The target was 2-C-methyl-D-erythritol 2,4-cyclodiphosphate synthase from Cytophaga hutchinsonii: MKIKVGFGYDVHQLKEGRPMWLGGIQLEYTKGPDGHSDADVLIHAICDAILGAANMRDIGFHFANTDDRWKGVDSKVLLKEVCRMIREKGWEISNVDASLALEMPKINPHIERMQTALSEAMSIPVEDISIKATTNEKLGYVGREEGVNAYAVALLIKP

The starting design was a 76-residue minibinder: MTKAERRERRRRMIAELSEIENPIYRSEFRVRRMIAEVGDGEGGEELREILEALKAAARAIDDLAIELELENHADR

This is the structural model for those sequences.
């Protein structure tokens, strides 16, 4: 049995009028992440953790922003593709642990919805997906609501 | 059927497909372990054929779930 850990990190600017997609769901807010897709920073960090564990580089390597196939796509589709790619190589996802750093909106009321959406995209049980959130204590660009950070760890197993 | 009803039906299908796919991935893992133990021994080729069938089923489920997600996104 082989076990590998991967780490993912992503950041996006927050822009007025952009939809707030986080963790596979849309939250109600006046700002949202700016990017090529729906810019779901949490999903992108999770993708990078999974790919990193498999030594397959990162989401940008596989889903170039110049590729029209992925323009404006729902990040849950990208996550499903990443999971298919590592499973094709014989990996299985044991668990994911992730954190968001943002001031607003409040994340705690939405964590179970995120876990459900991610569970469906990844085809793993909800109890294997841990989502946490914290503010930056009003410090830095996160504290000024100029950006959002996401961090993820994924554990992969291969028989 | 209304637009909202079609979206809700597709959402239920996506959830059901995930419930079907989860045990397929667990079965793939178990078959890969058996292949690792047997190698080229008795049953090894049959186990590899079983693994390919499971992978094909999971691919078909993934393809349908992705199509349903894309249709729900477009239908908004």
């Amino acid at each position: 049995m082989k076990i590998k850990v991967g780490f993912g990190y992503d950041v996006h600017q927050l822009k007025e009028g952009r939809p707030m997609w986080l963790g596979g769901i849309q939250l109600e807010y006046t700002k949202g992440p700016d990017g090529h897709s729906d810019a779901d920073v949490l999903i992108h960090a999770i993708c990078d953790a999974i790919l990193g564990a498999a030594n397959m580089r990162d989401i940008g390597f596989h889903f170039a922003n110049t590729d029209d196939r992925w323009k404006g796509v729902d990040s849950k589709v990208l996550l499903k593709e990443v999971c298919r790619m590592i499973r094709e190589k014989g990996w299985e996802i044991s668990n994911v642990d992730a954190s968001l750093a943002l001031e607003m909106p409040k994340i705690n009321p939405h964590i179970e919805r995120m876990q459900t959406a991610l569970s469906e995209a990844m085809s793993i049980p909800v109890e294997d997906i841990s989502i946490k959130a914290t503010t930056n204590e009003k410090l830095g660009y996160v504290g000024r609501e100029e950006g959002v950070n996401a961090y993820a760890v994924a554990l992969l197993i291969k028989p | 059927m209304t637009k909202a009803e079609r979206r809700e039906r597709r959402r239920r299908m996506i959830a059901e497909l995930s419930e079907i796919e989860n045990p397929i991935y667990r079965s793939e893992f178990r078959v890969r372990r058996m292949i690792a133990e047997v190698g080229d021994g008795e049953g090894g080729e049959e186990l590899r054929e079983i693994l390919e069938a499971l992978k094909a089923a999971a691919r078909a489920i993934d393809d349908l779930a992705i199509e349903l997600e894309l249709e729900n996104h477009a239908d908004r």

The site lay mainly on the target's helical stretches around Lys80 and Glu120, together with neighbouring loops and both ends of its chain. The binder's first helix ran past target Glu120 and Ser123 towards Met1, Ile157 and Pro159. Its second helix lay against target Val77 and Lys80 and formed salt bridges with Lys80 and Glu88.

Nothing here was measured: the structures were predicted, and each outcome came from comparing computed interfaces. Each variant carried one swap in the binder and was judged against the reference, meaning the best design up to that point.

## Variant 1: p.Arg33Glu

Binder Arg33, on the first helix, rested against target Pro159. After p.Arg33Glu, the binder was predicted to hold the target more loosely than the reference did, and the swap was dropped. The variant could not be placed on the target with confidence, so its contacts were unknown. Glutamate is shorter than arginine and opposite in charge, and either difference may have mattered.

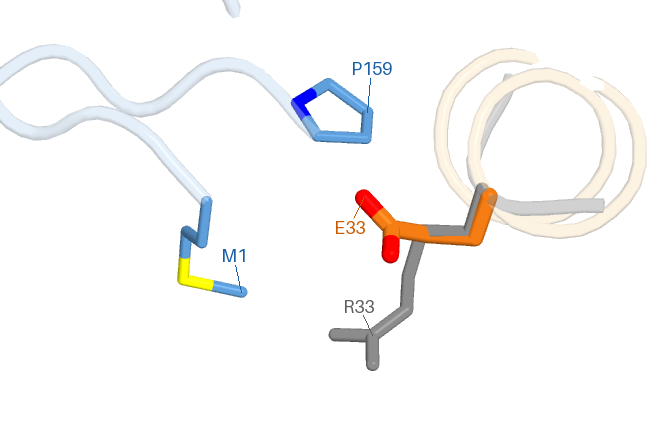
Close-up of p.Arg33Glu laid onto the earlier design's pose, with the old side chain gray, the new one orange, and target Met1 and Pro159 blue. In every panel, a dashed line is a polar contact in that particular model; the text counts only contacts that most of the models share.

## Variant 2: p.Ile66Asn

On the second helix, binder Ile66 lay against target Val77 and Lys80. Grafting p.Ile66Asn onto the reference loosened its predicted grip, so isoleucine stayed. No reliable bound arrangement emerged for this variant. Valine and the carbon stem of lysine offer a greasy surface, which probably suited isoleucine better than a polar amide.

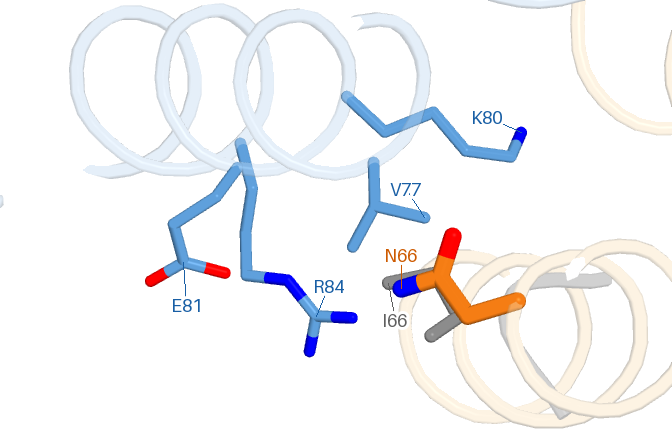
The p.Ile66Asn swap beside target Val77, Lys80, Glu81 and Arg84.

## Variant 3: p.Glu69Tyr

Binder Glu69, a turn further along the second helix, sat near another negative residue, target Asp74. With p.Glu69Tyr, predicted affinity improved greatly, and this variant became the reference.

The tyrosine settled against target Lys76, Val77, Lys80 and Ala121 and formed a hydrogen bond to the Ala121 backbone. Elsewhere, binder Ala15 met target Glu120 and binder Ile66 met target Glu81, while binder Arg32 lost its hydrogen bond to the target Arg87 backbone and binder Asp62 lost its packing against target Lys80. The swap probably did two jobs, removing a repulsion and covering nonpolar surface with a ring whose hydroxyl could also find a partner.

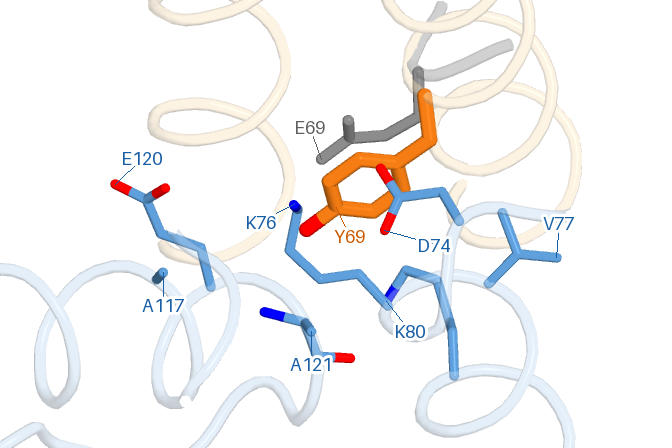
The p.Glu69Tyr swap among target Asp74, Lys76, Val77, Lys80 and Ala121.

## Variant 4: p.Asn22Gln

Binder Asn22, on the first helix, touched Ser123 in a target loop. In the prediction, p.Asn22Gln seemed to help binding, and it joined Tyr69 in the reference. Glutamine kept the Ser123 contact and added target Ile124 and Pro125, although binder Phe29 lost a contact with target Glu92. The extra methylene group plausibly gave the side chain more surface to lay along the loop.

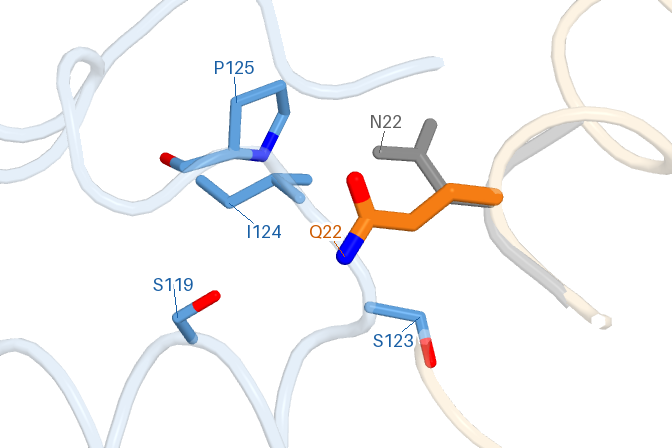
The p.Asn22Gln swap with target Ser119, Ser123, Ile124 and Pro125.

## Variant 5: p.Ala65Tyr

Binder Ala65 sat against target Lys80, one helical turn from binder Tyr69. The computed call on p.Ala65Tyr was far worse, and alanine was kept.

The new ring touched target Lys80 and Glu120. Binder Tyr69, however, lost both its packing and its hydrogen bond at target Ala121, bonding to target Asp74 instead, and binder Ile66 lost target Glu81. New contacts from binder Ser18 to the target Glu120 backbone and from binder Asp62 to target Arg84 did not compensate. The second bulky ring probably crowded Tyr69 out of its seat.

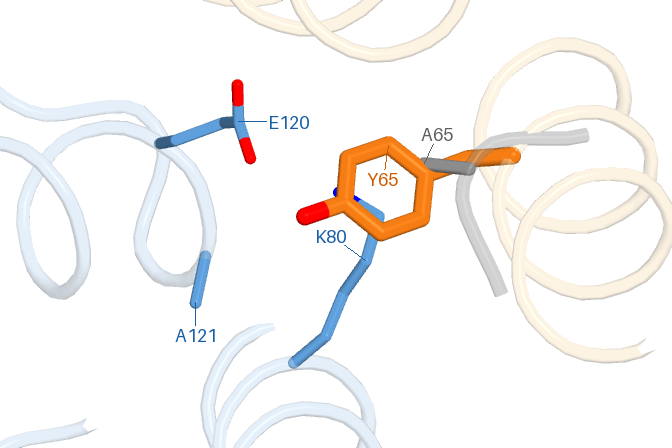
The p.Ala65Tyr swap near target Lys80, Glu120 and Ala121.

## Variant 6: p.Glu49Ala

Binder Glu49, early in the second helix, had no lasting contact with the target. After p.Glu49Ala, the binder was expected to hold on about as tightly as the reference, which stayed unchanged. Alanine found no partner either, as suited a position outside the interface.

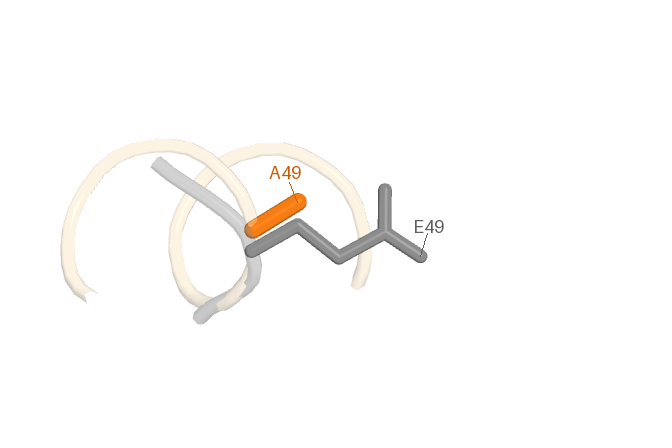
The p.Glu49Ala swap, with no target residue close enough to draw.

## Variant 7: p.Ala36Val

Binder Ala36, late in the first helix, did not consistently reach the target. Adding p.Ala36Val to the reference left its modelled grip unchanged, and the swap was not kept. Valine only grazed target Pro159, while binder Gln22 lost touch with target Pro125. Both changes were apparently too marginal to matter.

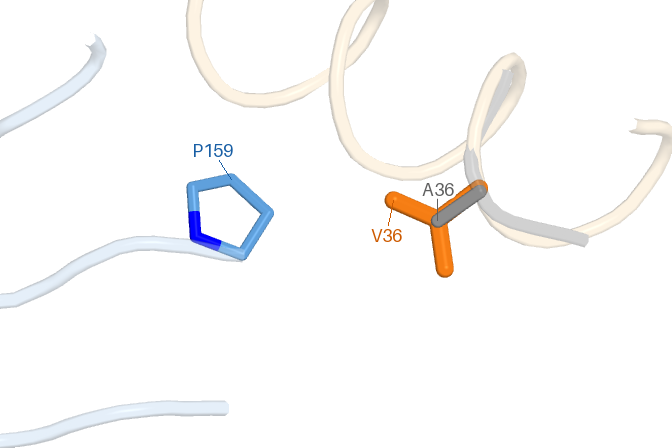
The p.Ala36Val swap beside target Pro159.

## Variant 8: p.Glu71Ala

Binder Glu71, on the second helix, had no regular partner on the target. With p.Glu71Ala, predicted affinity was retained, and the reference stood. Alanine likewise stayed clear of the target. Residues two apart in a helix face nearly opposite ways, which could explain such indifference so close to binder Tyr69.

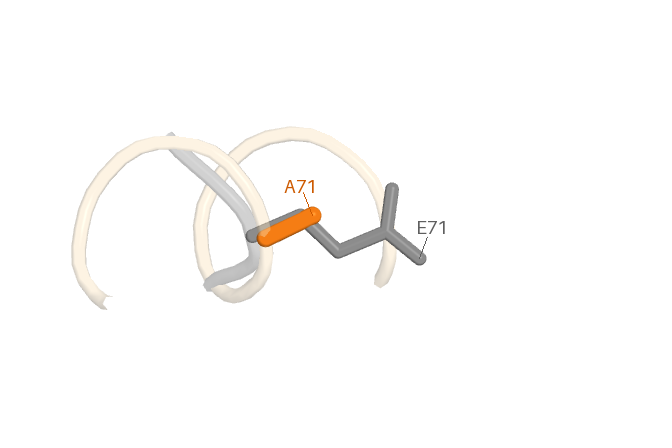
The p.Glu71Ala swap, with no target residue near enough to show.

## Variant 9: p.Leu70Met

Binder Leu70, on the second helix, leaned on target Val77. In the prediction, p.Leu70Met seemed neutral for binding, so leucine remained. Methionine touched the same valine, and binder Gln22 again lost target Pro125. One hydrophobic side chain seemingly stood in for another of similar size.

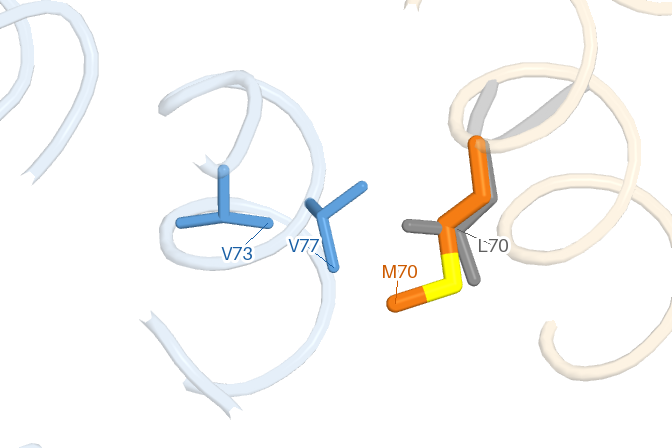
The p.Leu70Met swap with target Val73 and Val77.

## Variant 10: p.Ala15Gly

Binder Ala15, on the first helix, rested against target Glu120. The computed call on p.Ala15Gly was no real difference, and the swap was left out. Glycine, lacking the methyl group, merely brushed Glu120, which suggested that this small contact had contributed little.

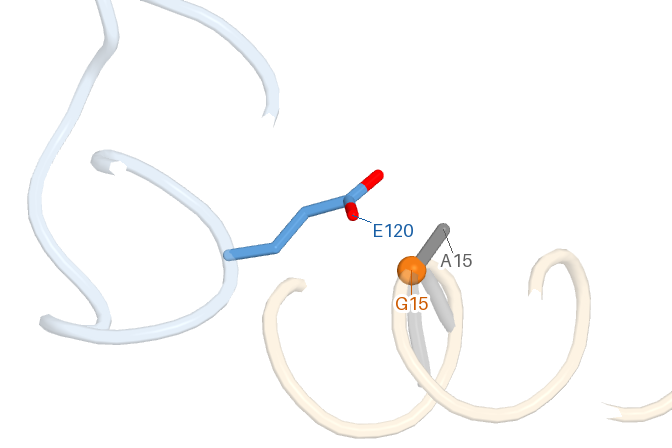
The p.Ala15Gly swap next to target Glu120.

## Variant 11: p.Ser18Asp

Binder Ser18, on the first helix, formed a hydrogen bond to the backbone of target Ser119 and lay against Glu120. After p.Ser18Asp, the binder was predicted to hold on far more loosely than the reference, so serine stayed. The variant's placement was too uncertain to read contacts from. Aspartate normally cannot donate a hydrogen bond as serine does, and it would have brought negative charge beside target Glu120; either could have been costly.

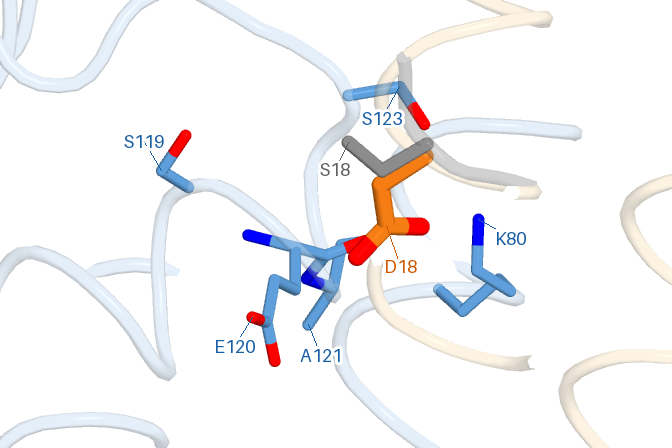
The p.Ser18Asp variant laid onto the earlier design's pose, with target Ser119, Glu120, Ala121 and Ser123.

## Variant 12: p.Phe29Ile

Binder Phe29, on the first helix, covered a nonpolar cluster of target Met1, Ile157 and Pro159. Grafting p.Phe29Ile onto the reference loosened its modelled grip, and phenylalanine was kept. Isoleucine touched target Glu92 and Pro159 but missed Met1 and Ile157, and binder Arg32 lost its own contact with Pro159. Being hydrophobic was apparently not enough without the reach and breadth of the ring.

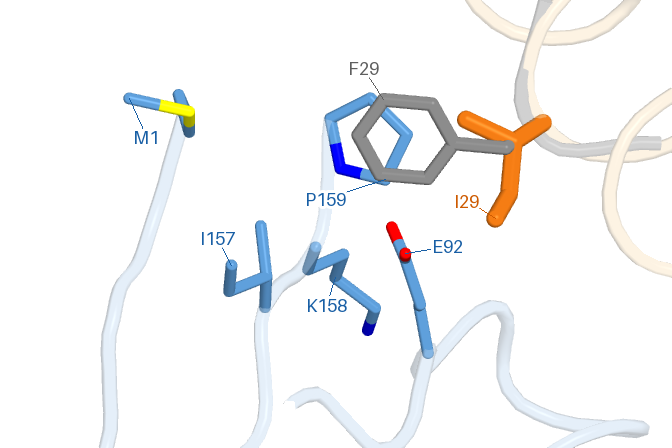
The p.Phe29Ile swap among target Met1, Glu92, Ile157 and Pro159.

## Variant 13: p.Ala15Arg

This swap put a long, positive side chain where binder Ala15 met target Glu120. With p.Ala15Arg, predicted affinity stayed level with the reference, which kept alanine. Arginine both lay against Glu120 and formed a salt bridge with it. An exposed ion pair often only repays the cost of shedding water and ordering a flexible side chain, as may have happened here.

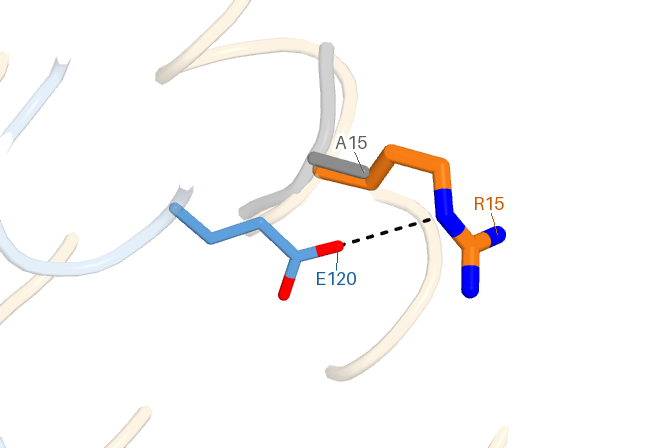
The p.Ala15Arg swap beside target Glu120.

## Variant 14: p.Tyr69Asp

Binder Tyr69 lay across target Lys76, Val77, Lys80 and Ala121, hydrogen-bonded to the Ala121 backbone. In the prediction, p.Tyr69Asp seemed to hurt binding badly, and tyrosine stayed.

Aspartate lost those contacts and sat near the like charge of target Asp74. Binder Arg32, Ala65 and Ile66 also lost their contacts with target Pro159, Lys80 and Glu81, respectively. Both acids at this position fared far worse than tyrosine, although the comparisons could not separate repulsion from the absence of the ring.

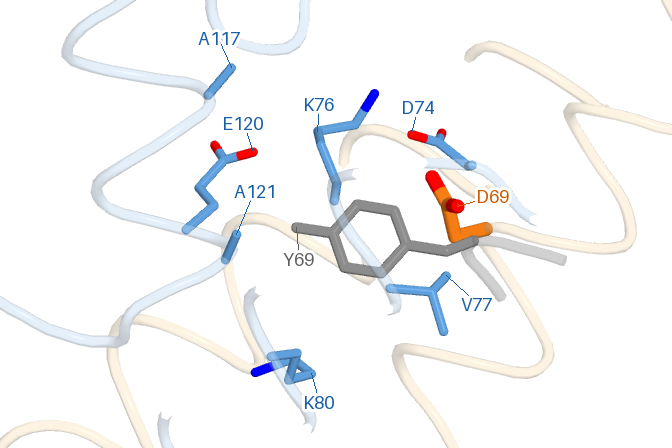
The p.Tyr69Asp swap among target Asp74, Lys76, Val77, Lys80 and Ala121.

## Variant 15: p.His73Lys

Near the end of the second helix, binder His73 formed a hydrogen bond to the backbone of target Gly72 and touched Asp74. The computed call on p.His73Lys was no appreciable difference, so histidine remained. Lysine kept the hydrogen bond but not the packing, while binder Arg76 gained a salt bridge with target Asp74. The loss and the gain may have balanced.

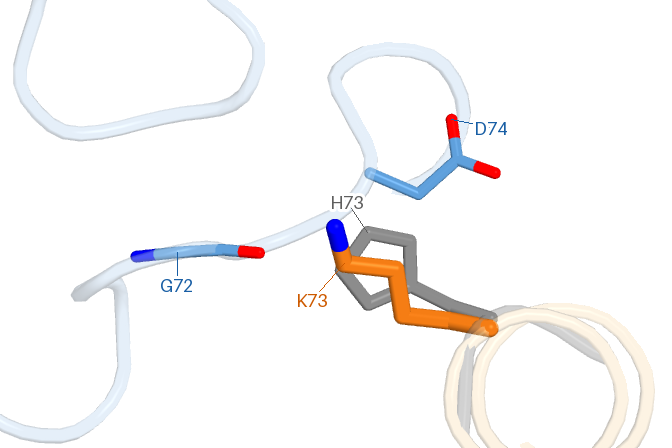
The p.His73Lys swap with target Gly72 and Asp74.

## Variant 16: p.Gln22Ile

Binder Gln22 lay along target Ser123, Ile124 and Pro125. After p.Gln22Ile, the binder was predicted to hold on about as tightly as the reference, and glutamine stayed. Isoleucine touched the same residues, and binder Phe29 regained target Glu92. Since isoleucine has no amide, glutamine's advantage over asparagine probably came from covering the loop rather than from polar chemistry.

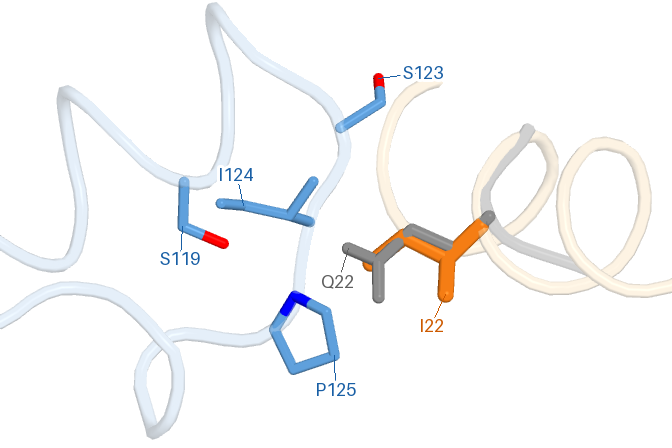
The p.Gln22Ile swap with target Ser119, Ser123, Ile124 and Pro125.

## Variant 17: p.Arg76Asp

Arg76, the binder's last residue, lay beyond the second helix and only skimmed target Trp21. Adding p.Arg76Asp to the reference greatly loosened its predicted grip, and arginine was kept. Aspartate made no persistent contact, and the contacts alone did not explain so large a loss. One possibility was that a negative tail was unwelcome near target Asp74, which arginine had reached in the p.His73Lys variant.

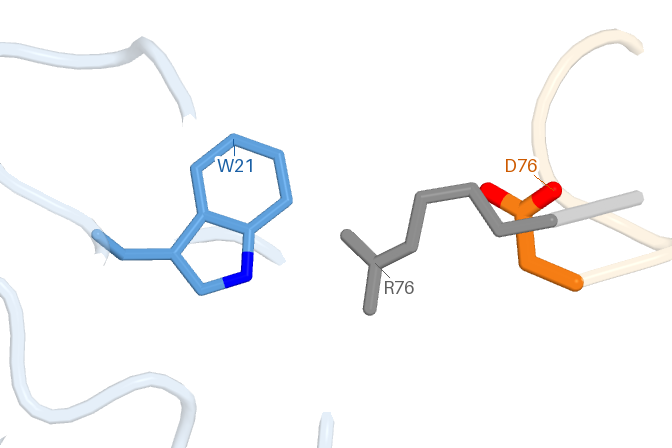
The p.Arg76Asp swap near target Trp21.

## Variant 18: p.Tyr25Arg

Binder Tyr25, on the first helix, rested against target Arg87 and Ser123. With p.Tyr25Arg, predicted affinity fell below that of the reference, and the swap was dropped. The new arginine still touched Arg87 but lost Ser123. Bringing two positive charges together, with less packing to offset them, was the likely cost.

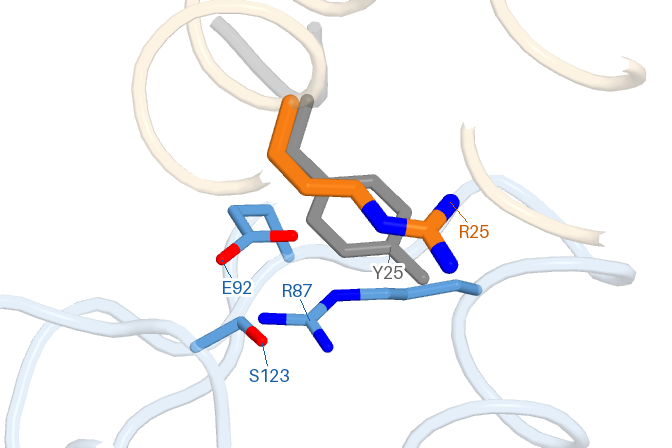
The p.Tyr25Arg swap with target Arg87, Glu92 and Ser123.

## The final design

The best design overall was p.Asn22Gln + p.Glu69Tyr, predicted to bind far better than the start: MTKAERRERRRRMIAELSEIEQPIYRSEFRVRRMIAEVGDGEGGEELREILEALKAAARAIDDLAIELYLENHADR

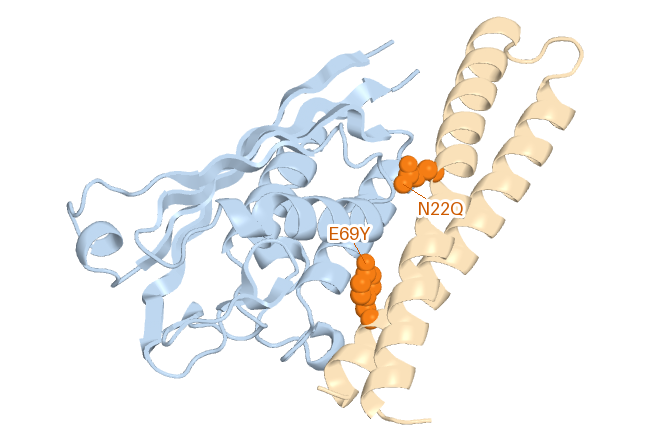
The whole final complex, with the target pale blue, the binder pale orange, and the side chains from p.Asn22Gln + p.Glu69Tyr as orange spheres.

## What this target wanted

On the binder's second helix, the predictions most strongly favored tyrosine at position 69, spanning target Lys76, Val77, Lys80 and Ala121. Around it they favored a small residue at 65 and a hydrophobic one at 66, and accepted leucine or methionine at 70. Salt bridges linked binder Lys55 and Arg59 to target Glu88, binder Asp62 to target Lys80 and Arg84, and binder Asp63 to target Arg84, but no swap tested them.

On the first helix, the predictions favored serine's small hydroxyl at 18, a side chain able to cover the target's Ser123 loop at 22 (glutamine or isoleucine), and aromatic rings at 25 and 29. The swaps tried at binder positions 15, 36, 49, 71 and 73 made little difference, even when they added a salt bridge.

The predictions argued against bulk at binder position 65, a polar amide at 66, a smaller branched side chain at 29, and positive charge at 25 beside target Arg87. Above all, they favored keeping acidic side chains away from binder positions 18, 69 and 76 and, less strongly, 33.